Tuning a nanobody against peptidyl-tRNA hydrolase

The target, a peptidyl-tRNA hydrolase from Caudoviricetes, had this sequence: MKFKIYYNKNLKMSEGKLAAQVAHISKEFGRMTESIPQEDMIIVLGLSATKFKEKVDELIYSDNLVWFQVDDGLTEVPEGTVTVCGFVEE

The nanobody started from this one: EVQLVESGGGLVQPGRSLTLSCAASGFTFSNVLMGWYRQAPGKQRELVAAIIELYTADADSVKGRFTISRDNAKNSIYLQMNSLRPEDTALYYCAANDQSTRKRYWGQGTQVTVSS

Modelled complex:
Amino acid sequence: MKFKIYYNKNLKMSEGKLAAQVAHISKEFGRMTESIPQEDMIIVLGLSATKFKEKVDELIYSDNLVWFQVDDGLTEVPEGTVTVCGFVEE
Amino acid sequence: EVQLVESGGGLVQPGRSLTLSCAASGFTFSNVLMGWYRQAPGKQRELVAAIIELYTADADSVKGRFTISRDNAKNSIYLQMNSLRPEDTALYYCAANDQSTRKRYWGQGTQVTVSS
Repeated sequence: MKFKIYYNKNLKMSEGKLAAQVAHISKEFGRMTESIPQEDMIIVLGLSATKFKEKVDELIYSDNLVWFQVDDGLTEVPEGTVTVCGFVEE
Repeated sequence: EVQLVESGGGLVQPGRSLTLSCAASGFTFSNVLMGWYRQAPGKQRELVAAIIELYTADADSVKGRFTISRDNAKNSIYLQMNSLRPEDTALYYCAANDQSTRKRYWGQGTQVTVSS
């Protein structure tokens, strides 16, 4: 089982901001899957804004369980921005 | 207890507009993926549009005609349906996906009928 995380490269998040977003979404995932421990590989991939939207839309329309990280606007990106999304892939 | 209450359905003529509302209670509205689904008789329920914060998605069949929006102060989402067609006839459901509880909640549905 892999937890895949996509982020929007066009937001130009600093390394620290991106690391924080990945940490937040991974923490939410870990909290939810405690009862069924599986492969804990985490894969982080950057996508252009266009490809990111295509992927997020695909995940929303699928049966996959999807996590979203939404920024609170206190940093480099506007409040309400979806910065990363995560999902489980076998 | 989470509750989702749809309203605004009805009978309308082709080419006209209708606004659906979904009032939500019993959860924190922000950071929740919400959406409108529809189900016509004999067909599977399908996602029409979804919203999480500023991010929106809509089905190709309604793109350019339907717009999802939200009002956090009223804990509500809306579906503005323009240029309605007979094939839009369906029972429309509001849904919420709560990331913290991993539960999906459904409303009772509101009927939209597009006919002459």

The site spanned a target helix carrying Lys53, Asp57, Ile60 and Tyr61, a strand bearing Trp67, Phe68 and Val70, a loop around Gly80, and Met32 on another helix. The nanobody met it mainly with its second and third binding loops, CDR2 and CDR3. All structures and outcomes here were computed, and none was measured. Each variant was built from the best nanobody so far, the working design, and compared with it.

The first variant put methionine in place of Leu33 in CDR1, histidine in place of Leu54 in CDR2 and leucine in place of Ser100 in CDR3. The original leucines rested on the target's Ile60 and Gly80, respectively, and the serine grazed its Met32. Predicted binding was weaker. No reliable pose emerged to show which mutation was responsible, and the starting design stayed.

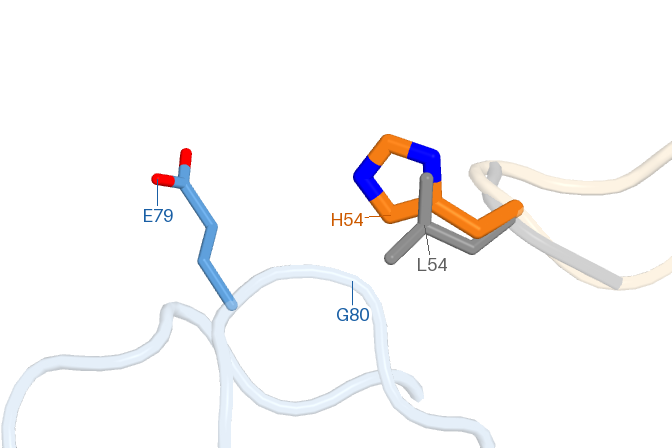
Histidine (orange) in place of Leu54 (gray), with target Glu79 and Gly80 (blue). Each close-up shows one of several predicted models, with close polar atoms joined by dashes; the text counts only contacts that most of the models share.

Next came leucine in place of Ala57 in CDR2 and arginine in place of Ser100. The alanine only brushed target Asp57, Ile60 and Tyr61, as the serine did target Met32. Computed binding went up, and both mutations entered the working design. Leu57 settled against target Asp57 and Ile60, Arg100 lay against target Met32, and the nanobody's Tyr55 gained a hydrogen bond to the backbone of target Asp57. The longer side chains probably filled space the short ones had left open.

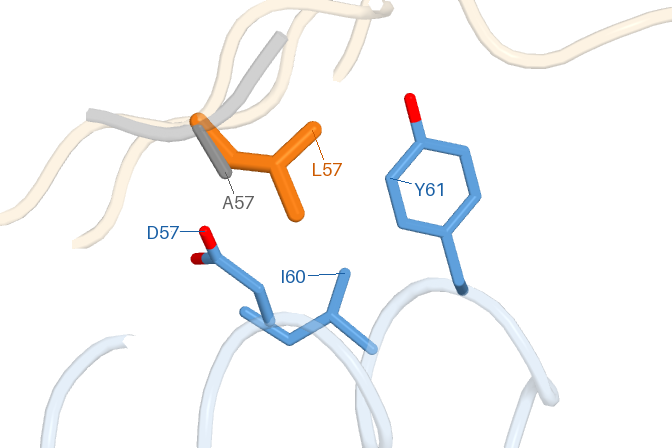
Leucine in place of Ala57, with target Asp57, Ile60 and Tyr61.

A CDR2 variant carried tryptophan in place of Ile52 and asparagine in place of Tyr55. The isoleucine touched target Phe68. The tyrosine sat among target Lys53, Val56, Ile60 and Val82, hydrogen bonding to Lys53 and Asp57 of the target helix. Predicted binding was far weaker, with no dependable model of the complex. Asparagine may have been too small to stand in for the ring, or tryptophan too bulky.

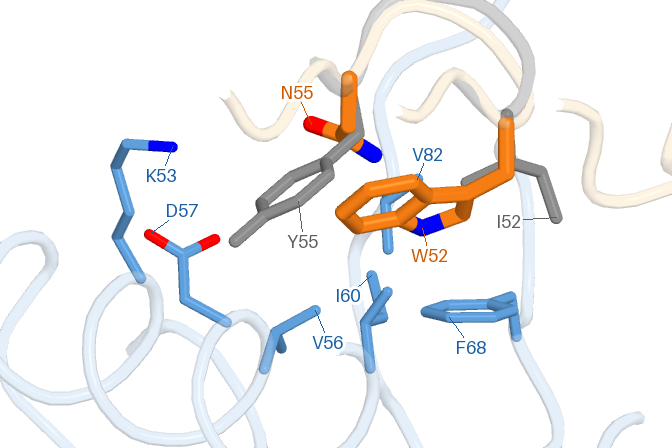
Asparagine in place of Tyr55 and tryptophan in place of Ile52, laid onto the earlier pose beside target Lys53, Asp57, Ile60 and Phe68.

Another had proline in place of Ala50 in CDR2 and serine in place of Gln99 in CDR3. The alanine skimmed target Ile60, while the glutamine at this stage leaned on target Met32. Computed binding went down sharply, and the nanobody could not be placed with confidence. Proline might have distorted the base of CDR2, and serine might have lacked reach.

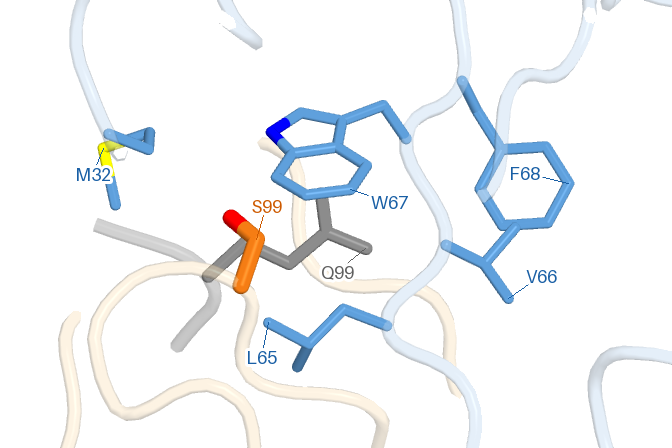
Serine in place of Gln99, with target Met32, Trp67 and Phe68.

Leucine in place of Ile52 was then paired with aspartate in place of Tyr55, again changing the residues against target Phe68 and the helix around Ile60. This variant was predicted to bind much more weakly, and its pose was uncertain. Aspartate removed the ring and would have brought a negative charge near target Asp57, a plausible source of repulsion.

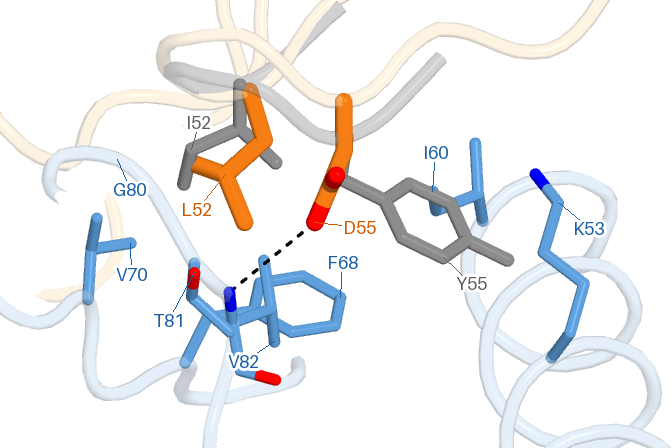
Aspartate in place of Tyr55 and leucine in place of Ile52, with target Lys53, Ile60, Phe68 and Val82.

Leucine in place of Ile52 was also tried with glutamine in place of Glu53. The isoleucine lay on target Phe68, and the glutamate on target Val70 and Gly80. Predicted binding was essentially unchanged, so neither mutation was kept. Leu52 reached target Val70 and Val82 as well as Phe68, Gln53 kept the glutamate's partners, and CDR3 gained contact with target Trp67. The nanobody's Tyr55, however, lost its hydrogen bonds to the helix backbone, perhaps cancelling those gains. Since leucine was tolerated here, aspartate was the likelier problem in the previous variant.

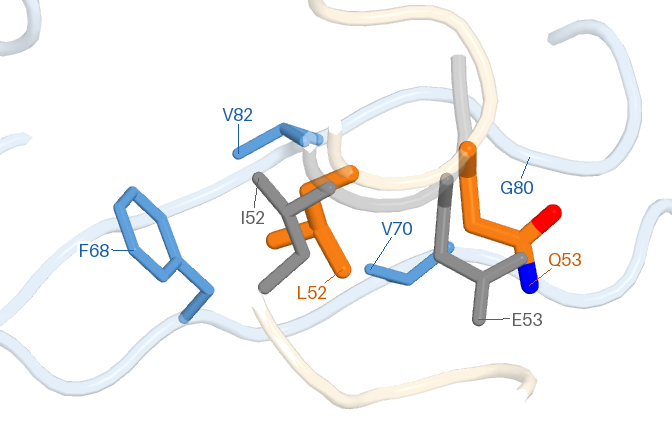
Leucine in place of Ile52 and glutamine in place of Glu53, with target Phe68, Val70, Gly80 and Val82.

The next variant combined leucine in place of Ile52, beside target Phe68, with phenylalanine in place of Asn97 and glutamine in place of Arg102, both in CDR3. The asparagine had no steady partner, and the arginine hardly reached target Leu65. Predicted binding was far stronger, and all three mutations were carried forward.

Leu52 touched target Phe68 and Val70, and Phe97 covered target Val66. Gln102 fitted against target Met32 and Leu65 and hydrogen bonded to the backbone of target Val66. The backbone of the nanobody's Arg100 also gained a hydrogen bond to target Arg31. Covering the hydrophobic strand while satisfying its backbone probably helped, though no single mutation could be credited.

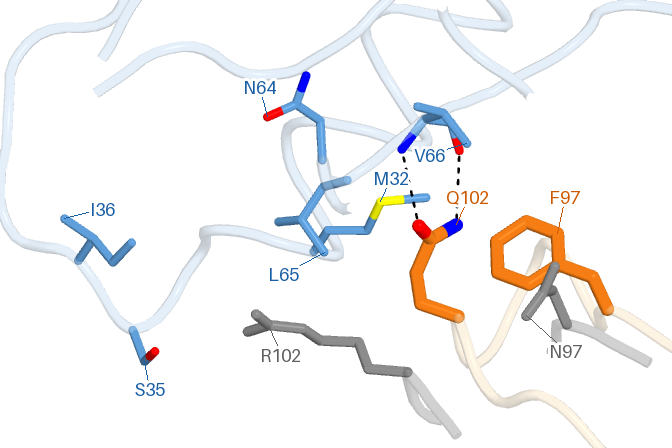
Glutamine in place of Arg102 and phenylalanine in place of Asn97, with target Met32, Leu65 and Val66.

The new working design received alanine in place of Leu57, aspartate in place of Arg100 and isoleucine in place of Thr101 in CDR3. The leucine now spanned target Asp57, Ile60 and Tyr61. The arginine formed a salt bridge with target Glu28 and rested on target Trp67, while the threonine had no lasting contact. Computed binding went down steeply. Ala57 scarcely met the helix, the nanobody's Tyr55 lost target Ile60, and Asp100 sat near the like charge of target Glu28. Lost packing and repulsion may both have contributed; Ile101 found no steady partner.

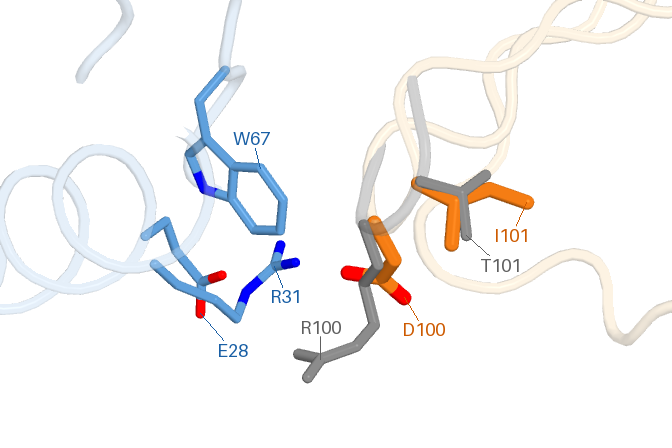
Aspartate in place of Arg100 and isoleucine in place of Thr101, with target Glu28, Arg31 and Trp67.

Phenylalanine in place of Tyr55 came with leucine in place of Gln102. The tyrosine had hydrogen bonded to target Lys53 and Asp57, and the glutamine to target Val66. The variant was predicted to bind far more weakly and gave no trustworthy pose. Neither new side chain could make those bonds, suggesting that hydrophobic bulk was not enough at one or both positions.

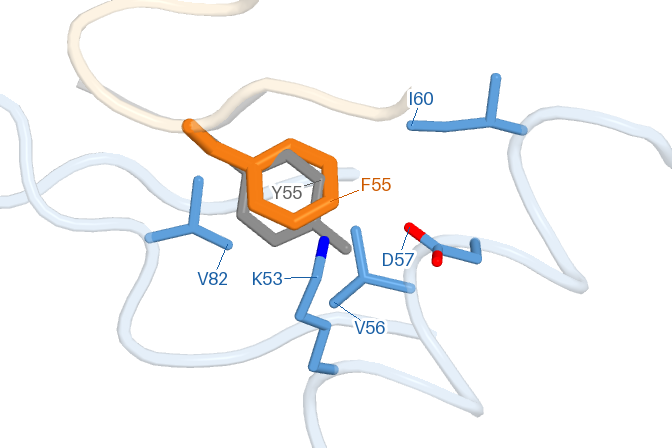
Phenylalanine in place of Tyr55, laid onto the earlier pose beside target Lys53, Val56, Asp57, Ile60 and Val82.

Then came glutamine in place of Leu57 and tyrosine in place of Gln99. The leucine lay along the target helix, while Gln99 touched target Trp67 and Phe68 and hydrogen bonded to the latter's backbone. Predicted binding was much weaker. Gln57 kept only target Asp57, and the nanobody's Tyr55 let go of target Lys53. Tyr99 still met both aromatic residues, but its hydrogen bond now ran from its own backbone to target Trp67. A looser hold on the helix seemed a likely contributor.

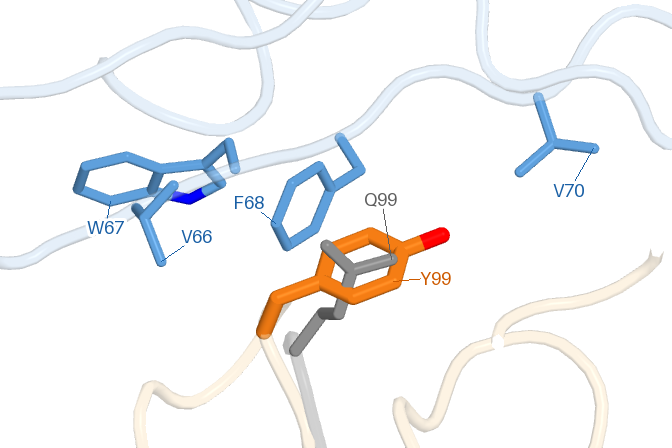
Tyrosine in place of Gln99, with target Val66, Trp67, Phe68 and Val70.

Another CDR2 variant put valine in place of both Leu57, which covered target Asp57, Ile60 and Tyr61, and Ala59, which grazed that same tyrosine. Computed binding went down a long way. Val57 reached only target Ile60, and Val59 added no packing. Nearby, the nanobody's Leu54 and Thr56 lost backbone hydrogen bonds to target Gly80 and Lys53, respectively. Valine, shorter than leucine and branched nearer the backbone, may have unsettled the loop.

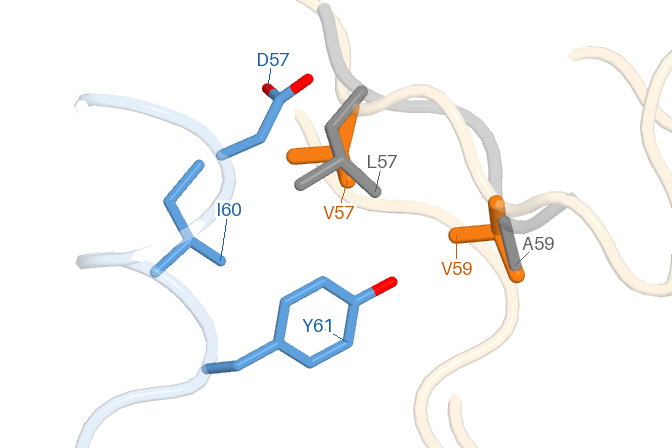
Valine in place of Leu57 and of Ala59, with target Asp57, Ile60 and Tyr61.

Alanine in place of Leu57 returned, now with serine in place of Arg100, changing the same helix contact and the partner of target Glu28 and Trp67. Predicted binding was far weaker. Ala57 made only glancing contacts, and the nanobody's Tyr55 again lost target Ile60. Ser100 kept the backbone hydrogen bond to target Arg31 but neither the salt bridge nor the packing. Shortening these two side chains appeared costly even without an added negative charge.

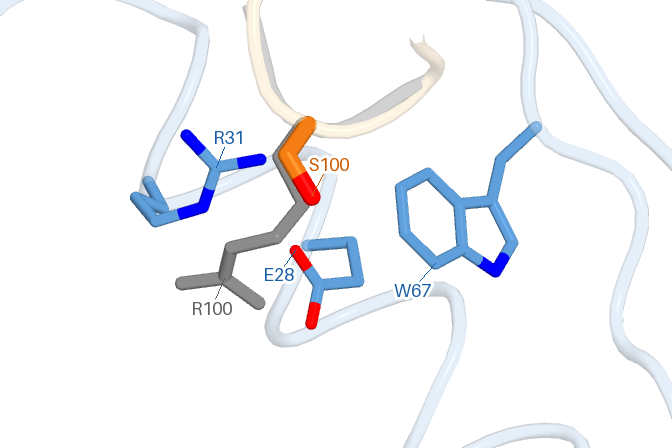
Serine in place of Arg100, with target Glu28, Arg31 and Trp67.

Glutamine in place of Leu54 was combined with valine in place of Ala59. The leucine lay against target Gly80, their backbones hydrogen bonded, and the alanine lightly touched target Tyr61. The result was predicted to bind much more weakly. Gln54 kept those contacts and added a hydrogen bond to the backbone of target Glu79, while Val59 stayed peripheral. But the nanobody's Tyr55 lost its bonds to target Lys53 and its contact with target Ile60, which probably outweighed the addition.

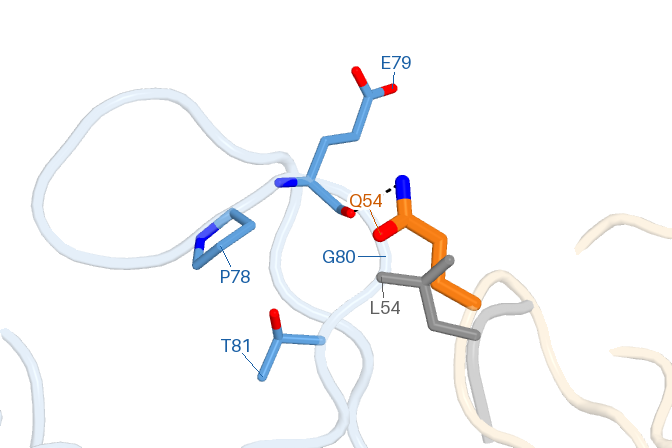
Glutamine in place of Leu54, with target Pro78, Glu79, Gly80 and Thr81.

A further variant had leucine in place of Glu53, asparagine in place of Gln99 and lysine in place of Arg100. On the target, the glutamate touched Val70 and Gly80, the glutamine Trp67 and Phe68, and the arginine Glu28, Arg31 and Trp67. Computed binding went down heavily. Leu53 lost target Val70, Asn99 kept its hydrogen bond but no longer packed against target Phe68, and Lys100 only brushed the surface. CDR2 also lost hydrogen bonds to target Gly80 and Lys53. Positive charge alone apparently did not reproduce arginine's contacts, although the three effects could not be separated.

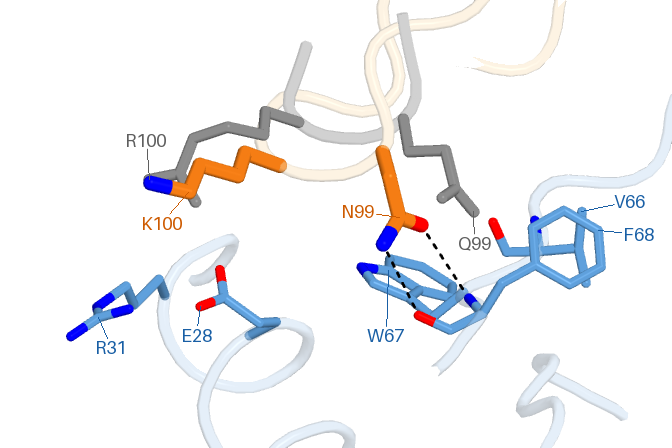
Asparagine in place of Gln99 and lysine in place of Arg100, with target Glu28, Arg31, Trp67 and Phe68.

Histidine in place of Tyr55, serine in place of Leu57 and aspartate in place of Arg100 came together next. The tyrosine and leucine shared target Asp57 and Ile60, and the arginine paired with target Glu28. Predicted binding was much weaker. His55 still bonded to target Asp57 but missed target Ile60 and Val82, and Ser57 made little contact. Asp100 formed a salt bridge with target Arg31 while sitting near negatively charged target Glu28. That trade probably could not offset the lost hydrophobic packing.

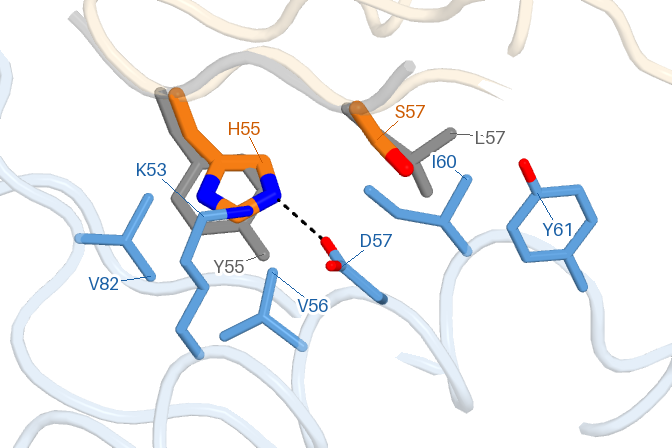
Histidine in place of Tyr55 and serine in place of Leu57, with target Lys53, Asp57, Ile60 and Tyr61.

Arginine in place of Leu57 and leucine in place of Gln99 changed the residues facing target Ile60 and Tyr61 on one side, and target Trp67 and Phe68 on the other. This variant was predicted to bind far more weakly, with no reliable pose to explain why. Arginine may have suited the hydrophobic patch poorly, and leucine's side chain could not hydrogen bond to the strand.

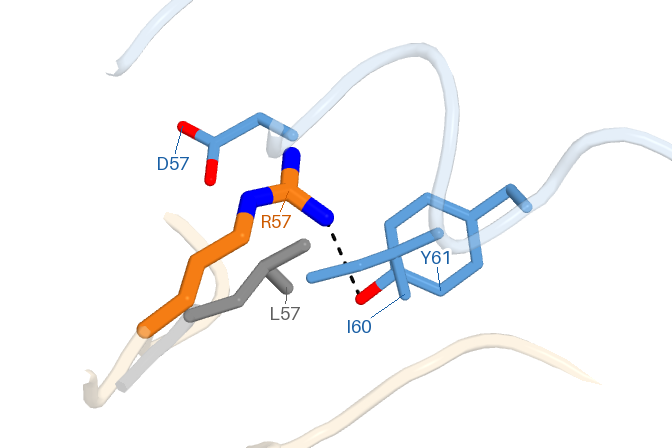
Arginine in place of Leu57, with target Asp57, Ile60 and Tyr61.

Lysine in place of Ser30 in CDR1 was paired with isoleucine in place of Thr101. Neither original residue touched the target consistently. Computed binding went up, and both mutations were kept. Lys30 formed a salt bridge with target Glu79, and the nanobody's Asn31 came to rest on target Val70, though its Gln99 stopped packing against target Phe68. Ile101 had no steady contact, so the new charge pair was the likelier cause, although it was never tested alone.

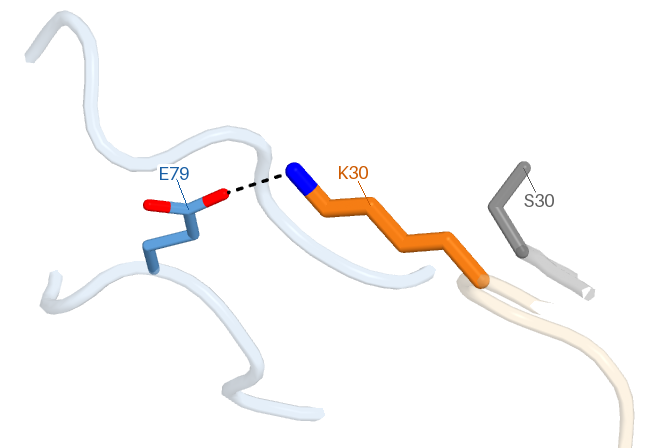
Lysine in place of Ser30, with target Glu79.

That variant was the best overall and was predicted to bind far more tightly than the start, in a confidently modelled pose. It carried Lys30, Leu52, Leu57, Phe97, Arg100, Ile101 and Gln102: EVQLVESGGGLVQPGRSLTLSCAASGFTFKNVLMGWYRQAPGKQRELVAAILELYTLDADSVKGRFTISRDNAKNSIYLQMNSLRPEDTALYYCAAFDQRIQKRYWGQGTQVTVSS

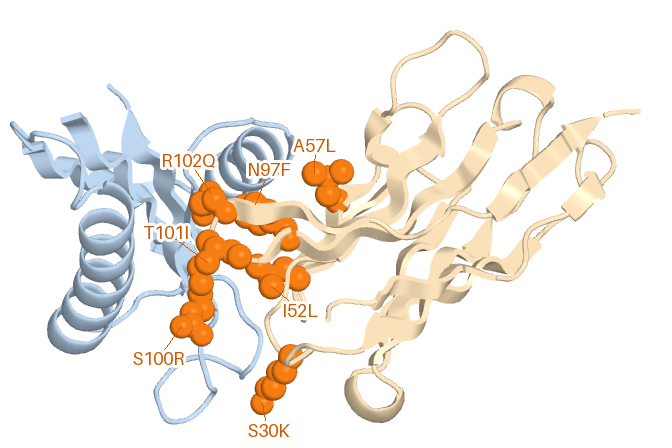
The final complex, with the target pale blue, the nanobody pale orange and the side chains that differ from the start as orange spheres.

Against this target, the predictions favored a CDR2 that combined hydrophobic packing with hydrogen bonds. The nanobody's Tyr55 supplied a ring for target Val56, Ile60 and Val82 and a hydroxyl for target Lys53 and Asp57, while its Leu57 covered target Ile60 and Tyr61. Leucine or isoleucine at nanobody position 52 suited target Phe68. In CDR3, they favored an aromatic residue at 97 over target Val66, glutamines at 99 and 102 to bond with the strand backbone, and arginine at 100 against target Trp67. In CDR1, they favored a lysine at 30 within reach of target Glu79.

The predictions disfavored variants that replaced the nanobody's Tyr55, even with phenylalanine, put a shorter or polar residue at its position 57, or exchanged its Gln99 or Arg100. Both variants with valine at 59 also fared poorly. Because mutations always came in groups, these preferences remained inferences, but a new polar contact repeatedly failed to rescue predicted binding when the hold on the target helix loosened.